# Tuning a minibinder against a DUF1850 protein

The target is a DUF1850 domain-containing protein from Rhodobacterales: MPAATLSVTEVGSGRTLATFDVPDGAGWCVLWHHSVQGFEVADCYENRDGRMVLVRAHLPDFAAGLDHIPGRGRQVSDGQGGYWIEDIDEAVPGDAYVLRPGAGFVDHRIRMGEAEVSLSGQVSRARARVRIALTGD

The starting design is a 94-residue minibinder: NPAFDDAELVDFLKNGSDRSLLIPFKTPDGELFKYKLSGAGKGEKVTFTEVDKNGKELKVEVEPKKVDEDEIILAVSVDGKPVQELYAHDIFLI

This is the structural model for those sequences.
Amino acid sequence: MPAATLSVTEVGSGRTLATFDVPDGAGWCVLWHHSVQGFEVADCYENRDGRMVLVRAHLPDFAAGLDHIPGRGRQVSDGQGGYWIEDIDEAVPGDAYVLRPGAGFVDHRIRMGEAEVSLSGQVSRARARVRIALTGD
Amino acid sequence: NPAFDDAELVDFLKNGSDRSLLIPFKTPDGELFKYKLSGAGKGEKVTFTEVDKNGKELKVEVEPKKVDEDEIILAVSVDGKPVQELYAHDIFLI
């Protein structure tokens, strides 16, 4: 199956901050530190037939009181003060969204395999708009 | 709630609901609190009291600075001193 490209572009400037080749079935995570607790939060996605799909998330224990949202995955403790919500199957409308990377310690990053790219370290100003998009090759 | 879809948070903050919003914050001394905001938040400042570990009453204010499809910003103050700005990726709808 043809790969897609994950591109990260600063809105306004049009500057490309990162690109990744994302074969069908490959995934990536957007990670950041919770601004109050420092917990590393993650939203993890996959390329499923050219679509951007959220498949799992990592959340801190203080969110463990979340009620199960129908159709929204399975909670699994990480044994270290957080939870994964696994088996999520939420397609991102338009295979793209806008993120405002947090400054300083928040440090929004994208990780794919062993590659990791800071978004917060590349934006022209705090909380600049960044578009993350998956497009077919 | 995932970072790509803040619609439920915006709806809660503007219109309220039967759900709750978990609002974490730290005092200037570093003590962590988690406030459960239930059913309120029709675009207005929320004020409440916490008691720190020494028994001191703290006046806490959470002010929605911006609530729309592009951005959510909640400003948290303790005894009139700003302590955090919270964004969509910092708060949880429960």

The site combines target strands and loops. At the outset, the binder's N-terminal loop lies by the target's Asp43, Tyr45 and Leu54, while its strands cover Val36 and Phe62. A binder loop near the C-terminus hydrogen-bonds to the target's Trp32, His34 and Ser35, and binder Glu71 pairs with the target's Arg100 and Arg127.

Every structure and binding outcome here is a computer prediction, not a measurement. Each step mutates the incumbent, the best design so far, and is judged against it. Mutations always refer to the binder.

1. What does Glu71Thr do beside the target's two arginines? The model finds it less likely to bind. From its strand, the glutamate lies against Arg100 and Arg127 and forms a salt bridge with each. Threonine manages only a hydrogen bond to Arg100, and binder Tyr87 also leaves Arg127. A short side chain probably covers too little of this pair. The starting design remains the incumbent.

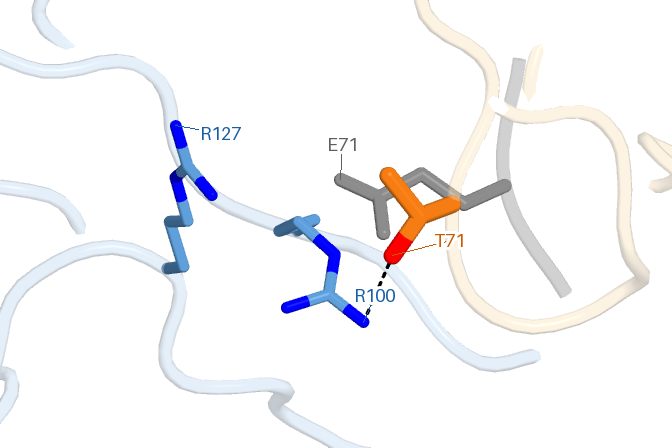
Glu71Thr beside Arg100 and Arg127, with the old side chain gray, the new one orange and target residues blue, as in all the close-ups. Throughout, dashed lines are the polar contacts of just the one model drawn; the text goes by what most predictions agree on, which may be fewer bonds.

2. How does the N-terminal loop take Phe4Tyr? Predicted binding is about as likely as before. Both rings rest on the target's Leu54, Val92, Pro93 and Tyr97. Tyrosine adds a hydrogen bond to target Glu90 but loses contact with Tyr45, which may amount to an even trade. Phe4 stays.

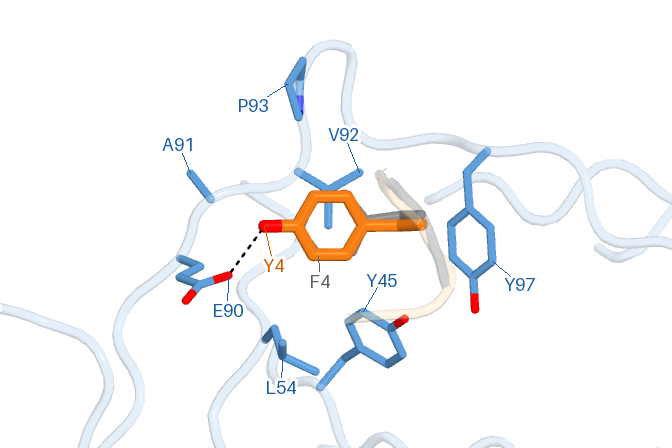
Phe4Tyr among the target's Tyr45, Leu54, Glu90, Val92, Pro93 and Tyr97.

3. What happens with Phe25Lys, in the binder's first strand? By the model, it is far less likely to bind, and no reliable complex emerges. Phe25 only grazes the target's Val36, so its interface contacts do not explain the drop. The ring may support the binder's own fold, a job that suits charged lysine poorly. The mutation is dropped.

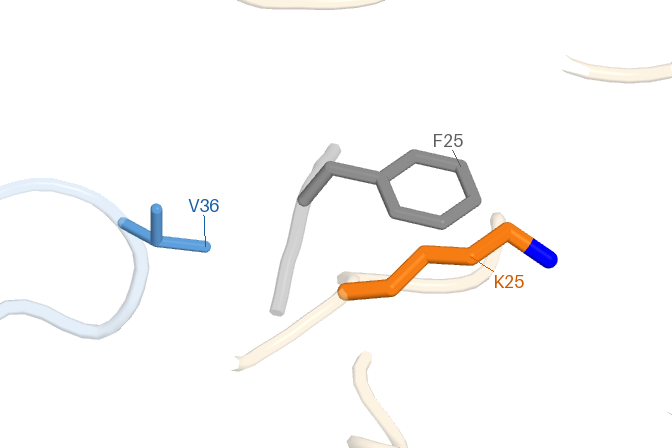
Phe25Lys near the target's Val36.

4. How does Asp90Asn compare, with a similar shape but no charge? The model rates it far less likely to bind and cannot place it with confidence. In this binder loop, Asp90 makes a backbone hydrogen bond to the target's His34 and also bonds to Ser35, including its backbone. Asparagine turns one accepting oxygen into a donating amide group, which plausibly upsets that arrangement. Aspartate stays.

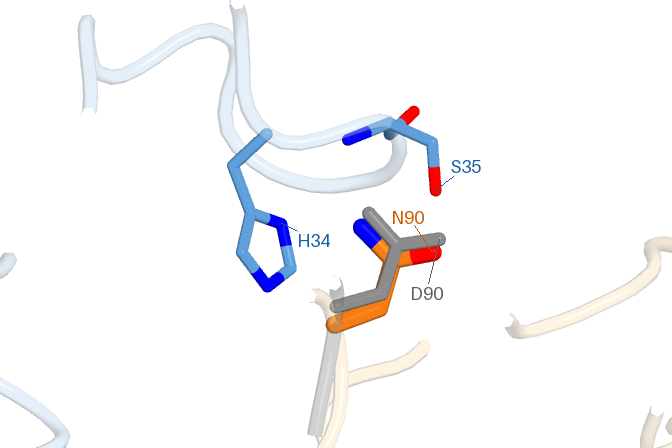
Asp90Asn by the target's His34 and Ser35, with the variant laid onto the earlier design's pose.

5. What comes of Lys34Arg + Ala40Leu + Tyr87His + Ile94Leu? The combination is less likely to bind, according to the model, and is set aside. Arg34 still lies on the target's Phe62, His87 still meets Arg127, and loop position 40 has no lasting target contact either way. Residue 94 shifts from the target's Leu66 to Ala63. With several changes at once, this step cannot assign the blame.

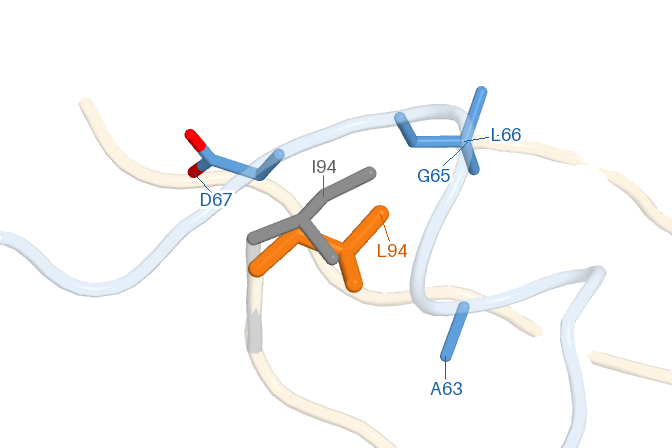
Ile94Leu near the target's Ala63, Gly65, Leu66 and Asp67.

6. And Lys34Arg alone? It too makes predicted binding less likely, so the incumbent stands. Either side chain reaches from the second strand to the target's Phe62. Elsewhere, binder Leu22 loses Phe62 and binder Ala3 picks up target Tyr97. These small shifts offer no clear explanation, though the result suggests that arginine contributed to the previous step's decline.

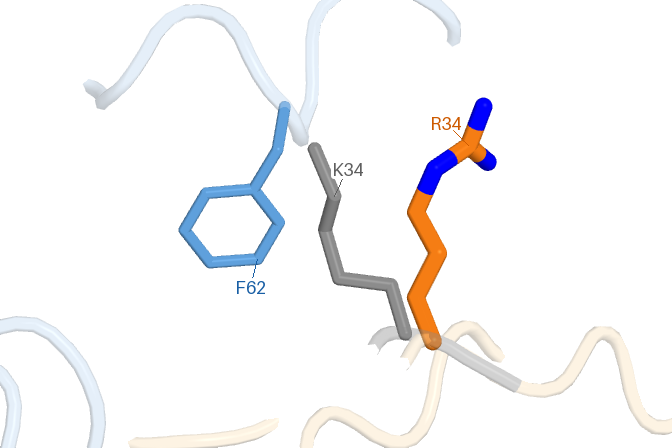
Lys34Arg against the target's Phe62.

7. What does a ring do in the first strand, with Lys26Tyr? Binding becomes far less likely in the model, which finds no convincing pose. Lys26 lies along the target's Val36 and hydrogen-bonds to its backbone. A slim, flexible chain with an amine tip can do both, while a rigid ring probably cannot. Lysine is retained.

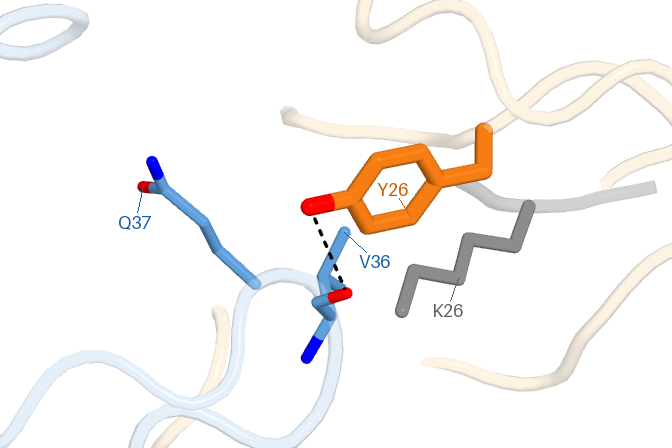
Lys26Tyr by the target's Val36 and Gln37.

8. How does His89Tyr fare in the loop beside binder Asp90? The model considers it more likely to bind. Histidine makes a backbone hydrogen bond to the target's Trp32 and sits against Trp32 and His108. Tyrosine preserves all of that and extends to Gly102 and Val106, so the larger ring appears to fill this patch more completely. This design becomes the incumbent.

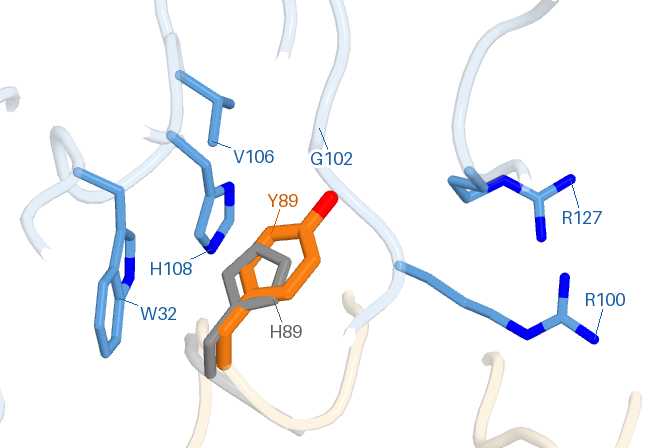
His89Tyr among the target's Trp32, Gly102, Val106 and His108.

9. What is the effect of Leu22Phe + Phe25Tyr + Glu71Tyr + Tyr89Lys? The variant is far less likely to bind, by the model, and has no trustworthy pose. The mutations alter Leu22 on the target's Phe62, Phe25 near Val36, and Glu71 at the arginines. They also remove the ring that covers target Trp32 and Val106. That loss is a reasonable suspect, but it is not tested alone. All four are discarded.

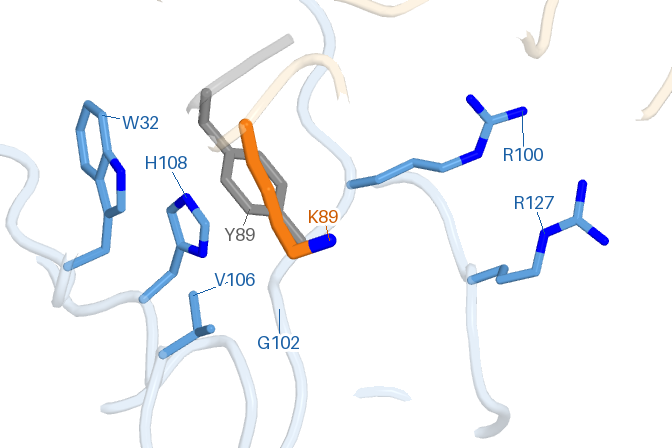
Tyr89Lys near the target's Trp32, Gly102, Val106 and His108.

10. Where does Ala3Leu + Leu93Ile lead? To a design that the model finds less likely to bind. Binder residue 3 gives up its backbone hydrogen bond to the target's Asp43 for one to Arg72, and now leans on Leu59 and Arg72. Its neighbor Phe4 loses the target's Tyr45, Leu54 and Val92, while Ile93 in the last strand just brushes Ile69. The rearranged loop may give up more than it gains, though either mutation could be responsible. Neither is kept.

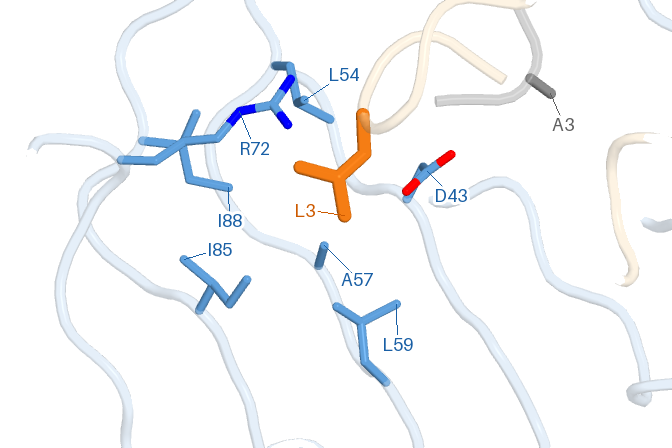
Ala3Leu among the target's Asp43, Leu54, Leu59 and Arg72, with the old binder laid onto the new pose.

11. Where does Asn1Met + Ala3Tyr + Leu22Met + Lys34Arg lead? This set is more likely to bind, by the model, and becomes the incumbent. Tyr3 keeps the backbone bond to the target's Asp43, adds hydrogen bonds with Arg72, and nestles among Leu54, Ala57, Leu59, Ile69, Arg72, Ile85 and Ile88. Met1 gains a backbone bond to target Tyr45. Met22 and Arg34 both stay on target Phe62, with arginine now bonding to its backbone.

Binder Phe4 again loses Tyr45 and Leu54, but here a large ring at position 3 occupies the mostly hydrophobic pocket. That is an appealing explanation, although Tyr3 is never tested alone. Arg34, unfavorable by itself earlier, is carried along and may or may not help.

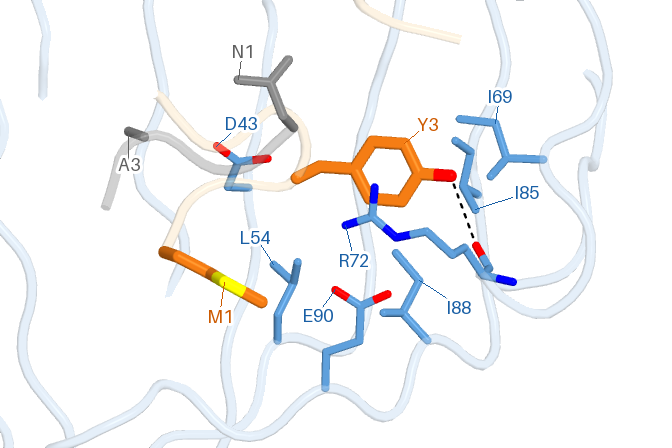
Ala3Tyr and Asn1Met by the target's Asp43, Leu54, Arg72, Ile85, Ile88 and Glu90, with the old binder laid onto the new pose.

12. What about Pro2Met + Lys26Trp + Leu32Tyr + Asp70Trp? Modelled binding is far less likely, with no dependable complex, so the set is rejected. In the incumbent, Pro2 touches the target's Tyr97, Lys26 holds Val36, and Leu32 meets Gln37. Asp70 forms salt bridges with target Arg100 and Arg129, which tryptophan cannot do. A ring at position 26 also echoes step 7, so there are several possible causes.

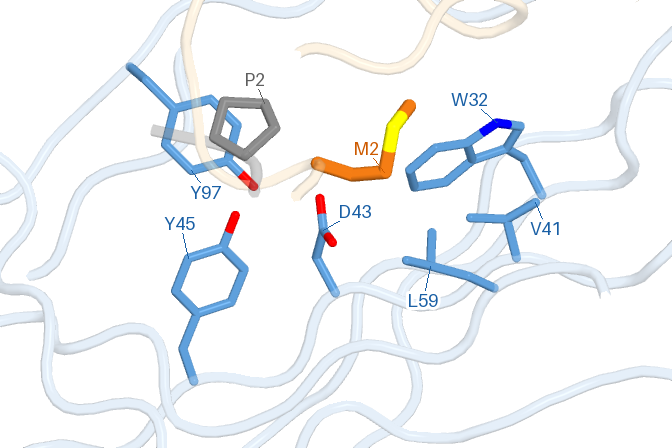
Pro2Met near the target's Trp32, Asp43, Tyr45 and Tyr97.

13. How does the model judge Glu8Arg + Pro24Gln + Lys26Tyr + Glu71Arg? It calls the variant far less likely to bind and settles on no clear pose. Lys26Tyr had that effect alone and may be enough here. The set also removes Pro24 from the target's His34, Val36 and Phe62. It places positive charges near target arginines too, with helix position 8 close to Arg72 and position 71 facing Arg100 and Arg127. The incumbent holds.

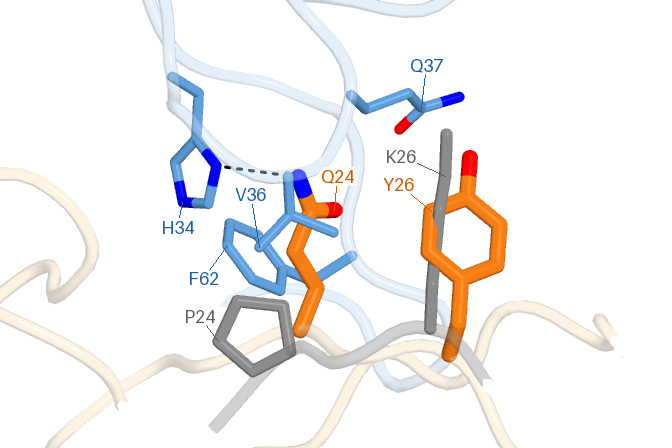
Pro24Gln and Lys26Tyr near the target's His34, Val36, Gln37 and Phe62.

14. What does Tyr35Arg change in the second strand? The predicted chance of binding stays about level. Neither side chain has a persistent target contact, which probably explains the tolerance. A few contacts shift elsewhere, including the loss of binder Asp70's salt bridge to target Arg129, with no clear net effect. Tyrosine stays.

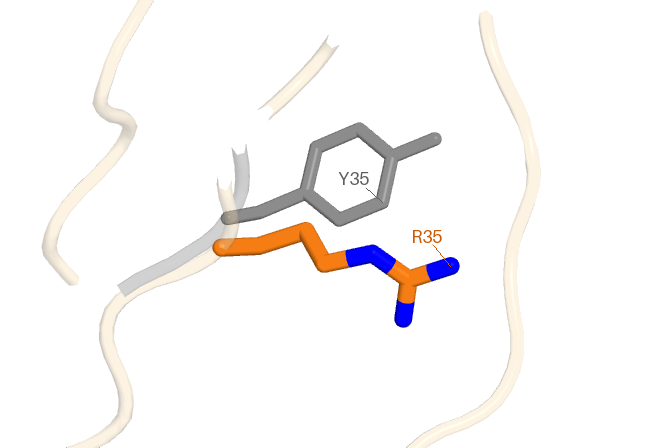
Tyr35Arg, with no target residue close enough to draw.

15. How does Asp5Ser affect the N-terminal loop? By the model, the design is neither more nor less likely to bind. Although position 5 adjoins the binder's Tyr3 and Phe4, neither aspartate nor serine engages the target consistently. Its charge seems unimportant to the interface, and the incumbent is unchanged.

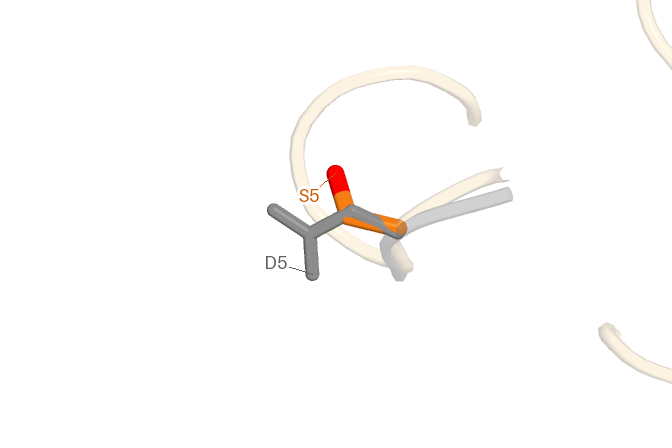
Asp5Ser, with no target residue within drawing range.

16. What follows from Leu86Phe, in the sixth strand? The variant is far less likely to bind in the model, whose placement of it is uncertain. Leu86 makes only glancing contact with the target's Ser35 and Val36, so there is little direct contact to lose. The bulkier ring might crowd that target loop or disturb the binder's own packing. Leucine stays.

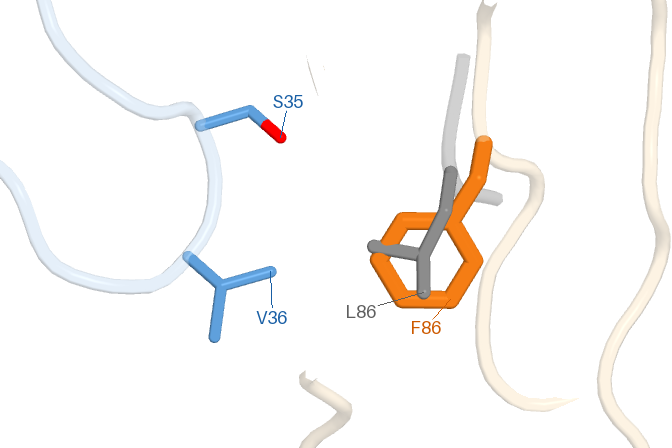
Leu86Phe near the target's Ser35 and Val36.

17. What does Ile94Leu do by itself at the C-terminus? The model sees much the same likelihood of binding. Leucine keeps isoleucine's contact with the target's Leu66 and adds Ala63, so either hydrophobic shape seems to serve. This makes it a weaker suspect for step 5, although the surrounding design has since changed. Ile94 remains.

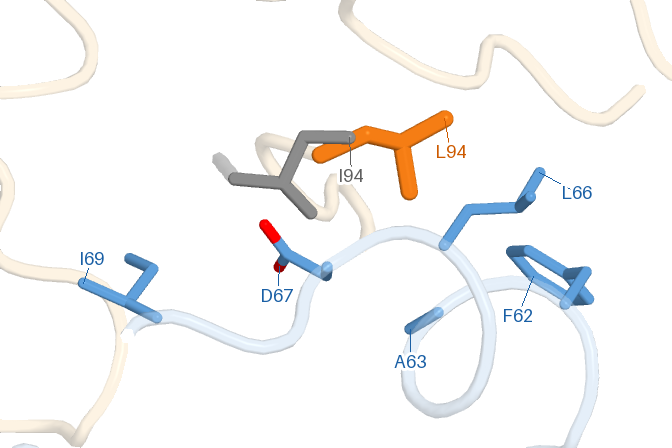
Ile94Leu by the target's Phe62, Ala63 and Leu66.

18. What results from Glu8Asp + Glu71Tyr? The pair is more likely to bind, by the model, and both mutations are kept. Asp8 withdraws from a faint contact with the target's Arg72. Tyr71 gives up the salt bridge to Arg127 but lies against both Arg100 and Arg127, while binder Tyr87 gains a hydrogen bond to Arg127 and Tyr89 reaches it too.

Aromatic rings pair well with arginine's flat, charged end, so Tyr71 is the likelier contributor, though it is not isolated. Together with step 1, this suggests that covering the arginines matters more than matching their charge. Its presence in step 9 evidently says little about it alone.

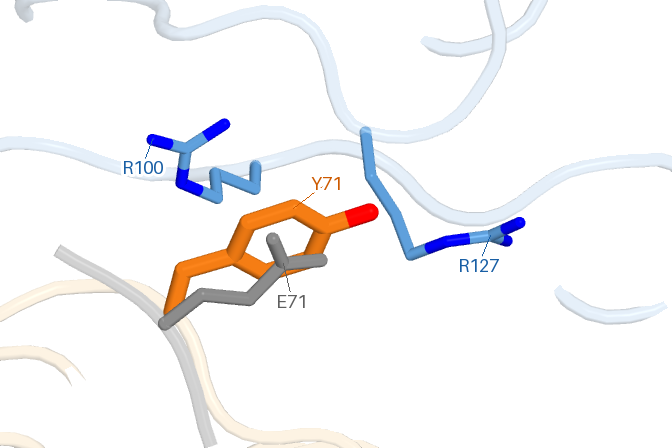
Glu71Tyr against the target's Arg100 and Arg127.

The best design overall carries Asn1Met + Ala3Tyr + Glu8Asp + Leu22Met + Lys34Arg + Glu71Tyr + His89Tyr. By the model, it is far more likely to bind than the starting design, and its interface is predicted with confidence.

Its sequence is: MPYFDDADLVDFLKNGSDRSLMIPFKTPDGELFRYKLSGAGKGEKVTFTEVDKNGKELKVEVEPKKVDEDYIILAVSVDGKPVQELYAYDIFLI

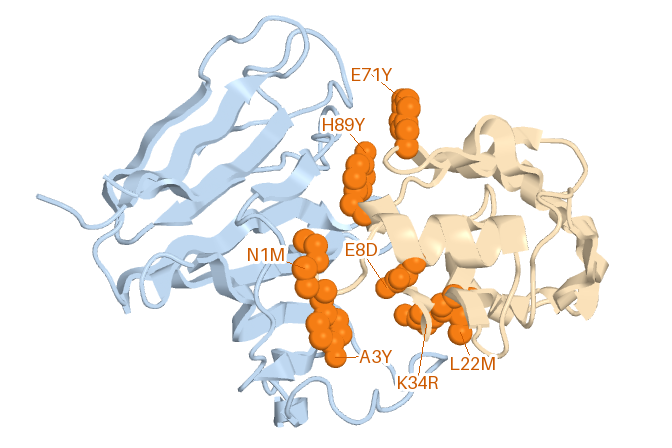
The final complex, with the target pale blue, the binder pale orange and side chains that differ from the start as orange spheres.

What does this target want from a binder? The predictions favor aromatic side chains in three places. Tyrosine at binder position 89 covers the target's Trp32, Val106 and His108, and is the only gain traced to a single mutation. Tyr3 fills the pocket around target Leu54, Leu59, Ile85 and Ile88, while Tyr71 covers Arg100 and Arg127. Both arrive with other mutations, so their support is less direct.

The predictions also favor keeping two polar anchors: binder Asp90 at the target's His34 and Ser35, and binder Lys26 at the backbone of Val36. Binder Asp70 supplies a negative charge beside target Arg100 and Arg129, and the binder's Met22, Phe92 and Ile94 form a hydrophobic cover for target Leu66.

The changes to avoid, by the model, are a ring at binder position 26, an amide at 90 and a short side chain such as threonine at 71. The binder's Phe25 and Leu86 are also best preserved, despite how little they touch the target. Positions 5, 35 and 94 tolerate the swaps tried, as does position 4 in the starting design.